The target is acyl carrier protein from an unclassified Pseudomonas.

Target sequence: MDYFKSTRRNITPNSRLVEDLYIDSMSLVELVMALNESFAIELPEDEVAQWKTVRDICTSIVSCPHTMS

Starting antibody Fv, with heavy (HC) and light (LC) chains each numbered sequentially: VH: EVQLVQSGAEVKKPGESLRISCKGSGYTFTSYEIEWVRQMPGKGLEWMGDIYPGSSATTYSPSFQGHVTISADKSISTAYLQWSSLKASDTAMYYCARLNRGSSWSFDYWGQGTLVTVSS VL: DIVMTQTPLSLPVTPGEPASISCKSSQSEEYELILFLFLTWYLQKPGQSPQLLIYWGSRRASGVPDRFSGSGSGTDFTLKISRVEAEDVGVYYCQNVANVPLTFGQGTKLEIK

In silico complex, binder last:
């Protein structure tokens, strides 16, 4: 039986989306919609599918061109 | 329907002990932290600490470490906030809330609050 | 400890006018995305418990009208109300949910003038 640890963990770029943050597939869709809207981008589905950590999200945002002007 | 129901208002004197409760229903109680938040009269929200009922693991804000005890009884889906010796400065509204980790990572449901009044 | 600084602390608004509330984190800018994603907004209406308003920096909670929007740049985060209505009266709080302690801003009291 796996537990959430006794201390609340701080979130870092190395935090894993599924194993550490428990983000499921529906929540991931909502997260991507929030990011696309907030940063005026369109995150590629193939990059999102490969995300494992918070750092992966950061990398995708930085490399993604704006969709509007 | 997720609900957090807190115990009723308390009027106490300095030096007395107190335990207030927060009962969760409509979800798997052991899978989500219960957060405790203080709101002093006319003031803002202050995070006090939390408990993960599945393991009984607790985390405290440095401001509240050693001043309160957070616990839970998972058999009755209830979290507790406890003082061994109340002070007048403990007069406040106390809320419990659920952390929806894995979804919104936010305090998505809140109890109705428990008013604690400590006066001589 | 991360300090969340809200401005203004008091915000009188004419009905139908826009409102804007700022929340600034004391955390390092290298954590900007984490700060944004785990920056949450709540509304506490008079006499009520706080209620979730915005999560993940910009997502509206269920039942929250689309006149509410959240945004961020660097360590500065903004809640905007495009047209204030009487039901929007209350105290707005931002919160850091990424790092212990899970500190709230001081609150911004929105009032109809």
């Amino acid at each position: 039986m796996d537990y959430f640890k006794s201390t609340r963990r701080n979130i870092t770029p190395n935090s894993r989306l599924v194993e550490d943050l428990y983000i499921d597939s529906m929540s991931l869709v909502e997260l991507v919609m929030a990011l696309n809207e907030s940063f005026a981008i369109e995150l590629p589905e193939d990059e999102v599918a490969q995300w494992k950590t918070v750092r992966d999200i950061c990398t995708s945002i930085v490399s993604c061109p704006h969709t509007m002007s | 329907e997720v609900q957090l129901v807190q115990s009723g208002a308390e009027v106490k004197k300095p030096g007395e002990s107190l335990r207030i409760s927060c009962k969760g229903s409509g979800y798997t109680f052991t899978s989500y932290e219960i957060e405790w938040v203080r709101q002093m009269p006319g003031k803002g929200l202050e995070w006090m600490g939390d408990i993960y009922p599945g393991s009984s693991a607790t985390t405290y804000s440095p401001s509240f470490q050693g001043h309160v005890t957070i616990s839970a009884d998972k058999s009755i889906s209830t979290a507790y906030l406890q003082w061994s010796s109340l002070k007048a400065s403990d007069t406040a509204m106390y809320y419990c809330a659920r952390l929806n980790r894995g979804s919104s990572w936010s305090f998505d449901y809140w109890g109705q609050g428990t008013l604690v009044t400590v006066s001589s | 400890d991360i300090v969340m600084t809200q401005t203004p602390l008091s915000l009188p608004v004419t009905p139908g006018e826009p409102a804007s509330i700022s929340c600034k984190s004391s955390q390092s800018e290298e954590y900007e995305l984490i700060l944004f994603l785990f920056l949450t907004w709540y509304l506490q209406k008079p006499g009520q418990s706080p209620q979730l308003l915005i999560y993940w920096g910009s997502r509206r909670a269920s039942g929250v009208p689309d006149r509410f929007s959240g945004s961020g740049s660097g360590t500065d985060f903004t809640l905007k109300i495009s047209r204030v209505e009487a039901e929007d009266v209350g105290v707005y709080y931002c919160q850091n949910v990424a790092n212990v302690p899970l500190t709230f801003g001081q609150g911004t009291k929105l009032e109809i003038k």

All structures and binding effects here come from computation rather than measurement.

## Mutant 1

Problem: What do two new acids, HC A57D in CDR-H2 and LC Y31E in CDR-L1, do?

Solution: The mutant scores above the start and becomes the running best. HC A57 rested against target S6, whereas aspartate forms salt bridges with target K5 and R8. LC E31 gives up the tyrosine's contact with target P13. Charge pairing plausibly drives the gain, though neither mutation is tested alone.

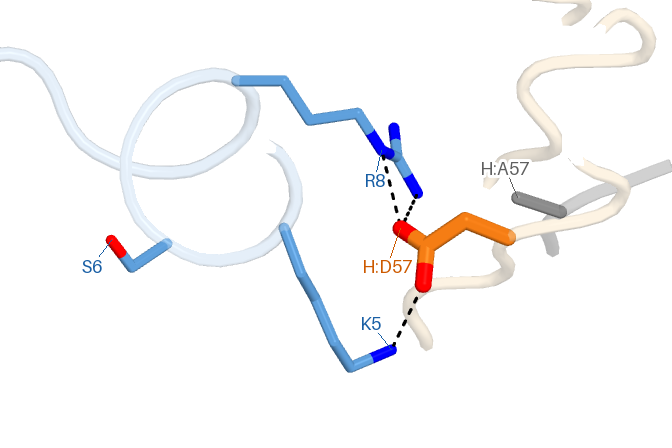
HC A57D beside target K5, S6 and R8, with the old side chain gray, the new one orange and target residues blue. Here and below, any dashes link polar atoms that lie close in one sampled model; the text follows the consensus of the predictions, so the two can differ.

## Mutant 2

Problem: How does HC T58V in CDR-H2 fare with LC F38M in CDR-L1?

Solution: The pair scores below the running best. Methionine keeps the phenylalanine's contact with target I11, but HC V58 loses a backbone hydrogen bond to target K5. The salt bridge from HC D50 to target R8 also disappears, suggesting a loosened CDR-H2.

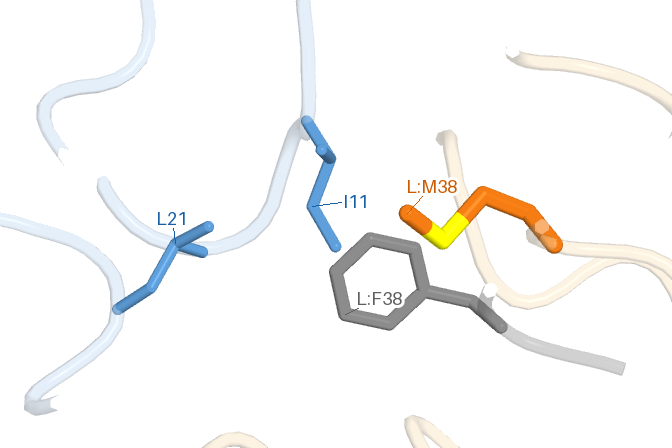
LC F38M near target I11 and L21.

## Mutant 3

Problem: What happens when HC S103H puts a ring into CDR-H3?

Solution: It scores above the running best and is kept. Serine only grazed target S27. Histidine, larger but still polar, lies against it and hydrogen-bonds to target E30, which also gains a salt bridge with LC R59.

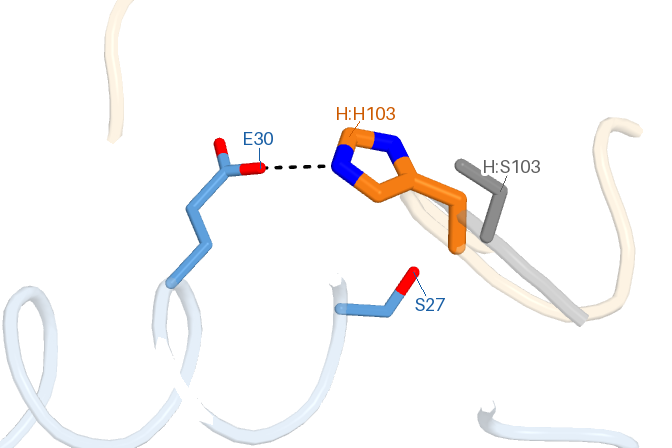
HC S103H beside target S27 and E30.

## Mutant 4

Problem: How does CDR-L3 respond to LC V97L and LC L102P?

Solution: This mutant scores below the running best. Neither old residue had a lasting target contact, and their replacements only skim the surface around target R9. Nearby LC V100 loses backbone hydrogen bonds to target R9 and N10, which may be the cost.

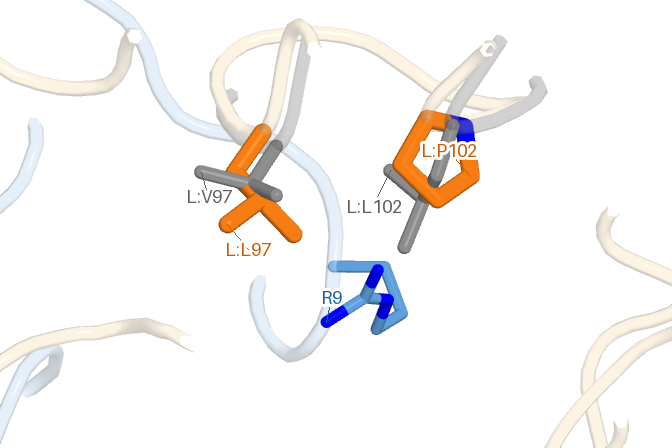
LC V97L and LC L102P near target R9.

## Mutant 5

Problem: What comes of HC Y52I in CDR-H2 plus LC S58Q in CDR-L2?

Solution: Together they score far below the running best. Glutamine preserves the serine's hydrogen bond to target S38 and reaches target A34. Isoleucine, however, loses the tyrosine's packing against target F4 and R8, and HC D50 and D57 stop pairing with that arginine. The heavy-chain mutation looks the likelier cause.

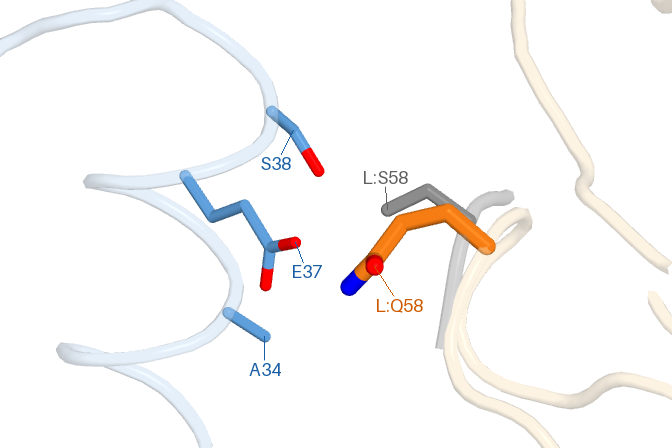
LC S58Q beside target A34, E37 and S38.

## Mutant 6

Problem: What if HC H103G and LC N99G strip a side chain from each CDR3?

Solution: The result is about level with the running best, which stays. The histidine's hydrogen bond to target E30 goes, while the asparagine had only glancing contacts to lose. HC W105 regains a hydrogen bond to the target L21 backbone, perhaps compensating.

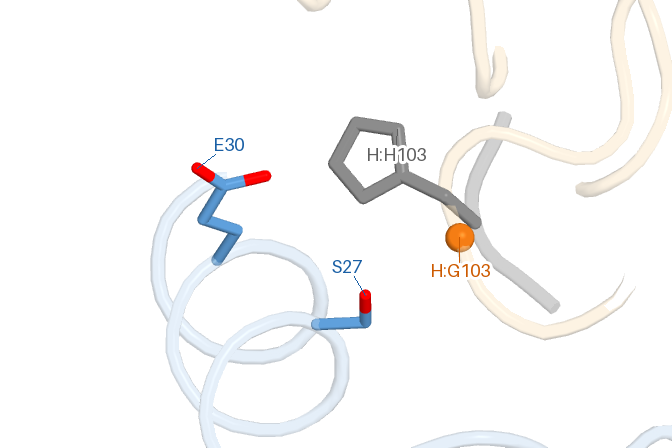
HC H103G near target S27 and E30.

## Mutant 7

Problem: How does trading charge for a ring, with LC R59F in CDR-L2, turn out?

Solution: It scores below the running best. Phenylalanine lies against target E30 and M33 but cannot replace the arginine's salt bridge to E30. This acidic spot on the helix seems to prefer a positive partner.

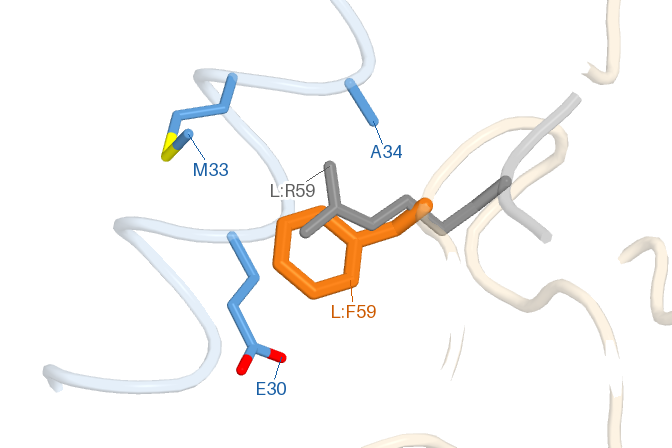
LC R59F beside target E30, M33 and A34.

## Mutant 8

Problem: Does shortening a CDR-H1 acid with HC E33D matter?

Solution: The mutant roughly ties the running best and is not kept. Glutamate paired with target R8, and aspartate pairs with target R9 instead, apparently an even trade.

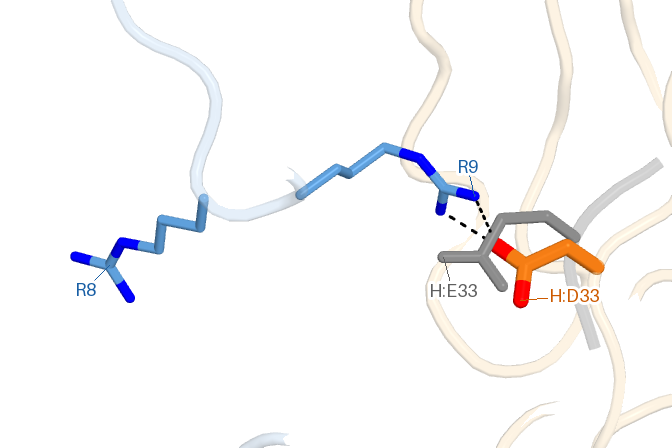
HC E33D near target R8 and R9.

## Mutant 9

Problem: What follows from combining HC D50Y and Y52D in CDR-H2, HC L99F in CDR-H3 and LC F38W in CDR-L1?

Solution: The combination scores above the running best, and all four mutations carry forward. Contacts move from target R8 to R9. HC positions 50 and 52 release R8, while HC Y50 and the newly engaged HC F99 settle against R9, which also pairs with HC E33 and E35. Rings and acids suit arginine's flat, charged tip. The larger LC W38 keeps target I11 and adds V54. No single mutation can take the credit.

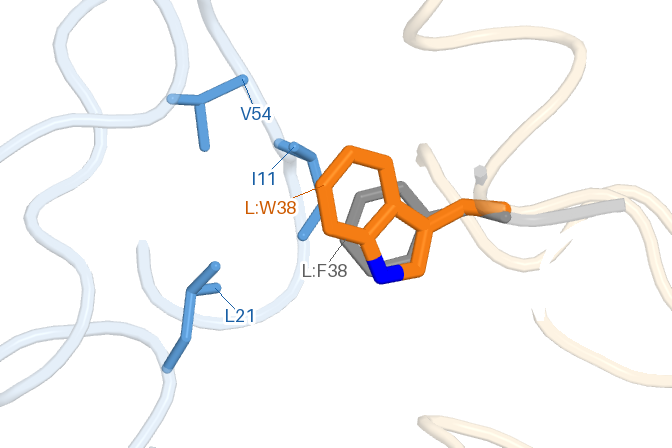
LC F38W beside target I11, L21 and V54.

## Mutant 10

Problem: Where do HC H103S and HC W105Y, both in CDR-H3, leave the design?

Solution: It scores far below the running best. Serine loses the histidine's packing and hydrogen bond at target E30. Tyrosine still meets target I11 and L21 but lacks the tryptophan's contact with target R9. Both smaller side chains probably cover too little surface.

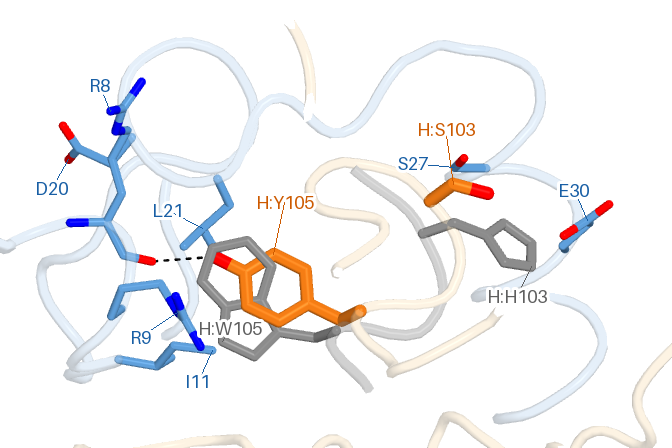
HC W105Y and HC H103S with target R9, I11, L21, S27 and E30.

## Mutant 11

Problem: How do HC Y50D (CDR-H2), HC W105F (CDR-H3), LC S58T (CDR-L2) and LC V100A (CDR-L3) fare together?

Solution: They score below the running best. Aspartate swaps ring packing for salt bridges with target R8 and R9, and alanine stays against R9. But phenylalanine exchanges target R9 for I23, and threonine loses the hydrogen bond to target S38. The added charge pairs apparently fail to offset these losses.

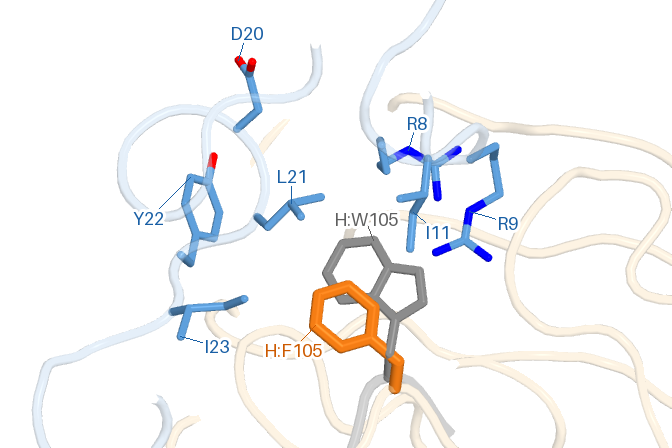
HC W105F among target R9, I11, L21 and I23.

## Mutant 12

Problem: What if HC Y50D and HC H103S restore two starting CDR residues?

Solution: The double reversion scores below the running best. Aspartate pairs with target R8 in place of the tyrosine's packing against R9, and serine no longer reaches target E30. Either loss could be responsible.

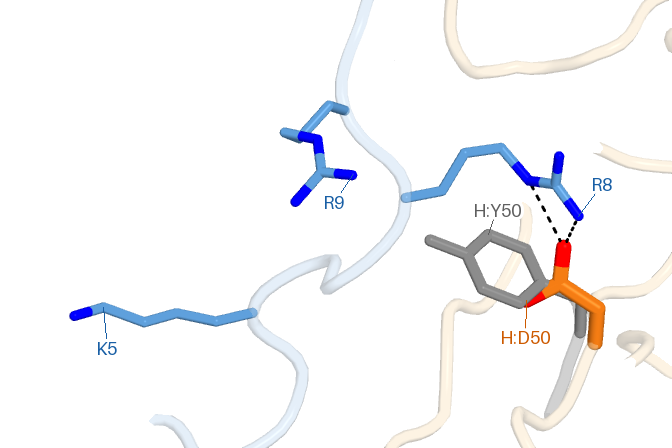
HC Y50D near target K5, R8 and R9.

## Mutant 13

Problem: What is the effect of replacing two CDR-L1 leucines through LC L33Y and LC L37V?

Solution: This pair scores far below the running best. LC L33 nestled against target F39, C58 and I61, whereas tyrosine meets P13 and C58. Valine only brushes target L35, where leucine had packed. These hydrophobic helix faces seem sensitive to shape and reach.

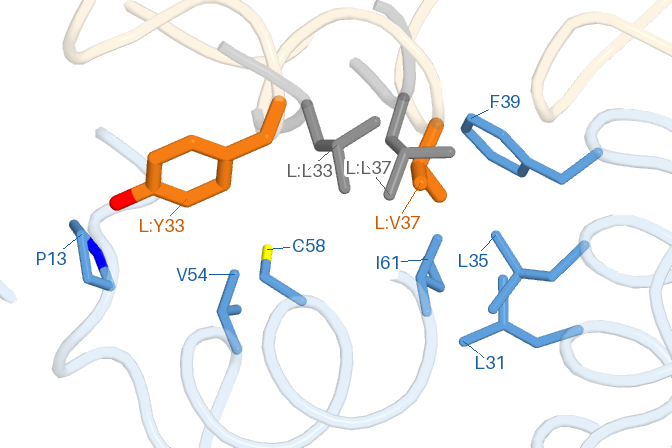
LC L33Y and LC L37V with target P13, L35, F39, C58 and I61.

## Mutant 14

Problem: What about HC Y50N and D57E (CDR-H2), HC R101L (CDR-H3) and LC L33G (CDR-L1)?

Solution: The four score far below the running best, and the modelled binder shifts position. Asparagine hardly reaches target R9, glutamate loses target K5, and leucine loses target Y22. Glycine leaves nothing to fill the patch at target F39, C58 and I61. That vacancy is a plausible cause, but too much changes to be sure.

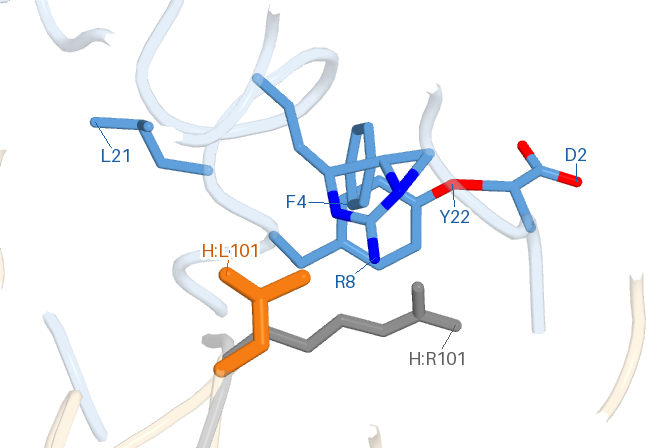
HC R101L near target R8, L21 and Y22.

## Mutant 15

Problem: How does LC L102P in CDR-L3 do on its own?

Solution: It scores above the running best and is kept. Leucine and proline both just graze target R9, so direct contacts do not explain the gain. Elsewhere, LC L37 picks up target F39, and HC R101 no longer sits near the like-charged target R8. Mutant 4 may therefore have suffered from LC V97L or from its different background.

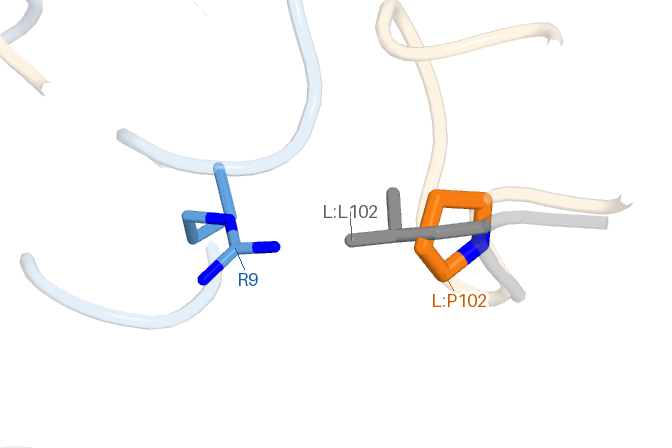
LC L102P beside target R9.

## What the target wants

Mutant 15 is the overall best, scoring far above the start with a confidently predicted interface. It carries HC D50Y, Y52D, A57D, L99F and S103H, plus LC Y31E, F38W and L102P.

Final sequence: VH: EVQLVQSGAEVKKPGESLRISCKGSGYTFTSYEIEWVRQMPGKGLEWMGYIDPGSSDTTYSPSFQGHVTISADKSISTAYLQWSSLKASDTAMYYCARFNRGHSWSFDYWGQGTLVTVSS VL: DIVMTQTPLSLPVTPGEPASISCKSSQSEEEELILFLWLTWYLQKPGQSPQLLIYWGSRRASGVPDRFSGSGSGTDFTLKISRVEAEDVGVYYCQNVANVPPTFGQGTKLEIK

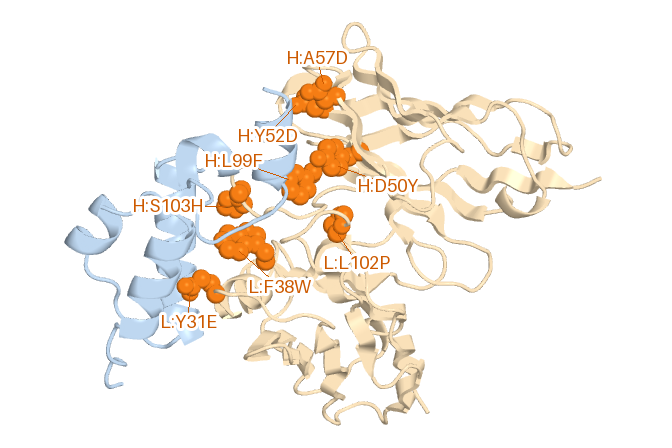
The final complex, with the target pale blue, the binder pale orange and side chains that differ from the start as orange spheres.

The predictions favor surrounding target R9 with acids (HC E33 and E35) and aromatics (HC Y50, F99 and W105). They also favor a hydrophobic CDR-L1, with LC L33 and L37 near target F39, and LC I34 and W38 over target I11 and V54. Along the target's polar stretch from S27 to S38, they lean toward hydrogen-bond donors: LC S58, LC R59 and HC H103, although glycine at that last position ties in one pairing. Backbone hydrogen bonds join HC G102 to target L21 and LC A98 to target I11.

The predictions disfavor phenylalanine at LC position 59. With less certainty, because the mutations come in groups, they also argue against shrinking HC W105, removing the HC Y50 ring, returning HC H103 to serine or replacing LC L33 and L37.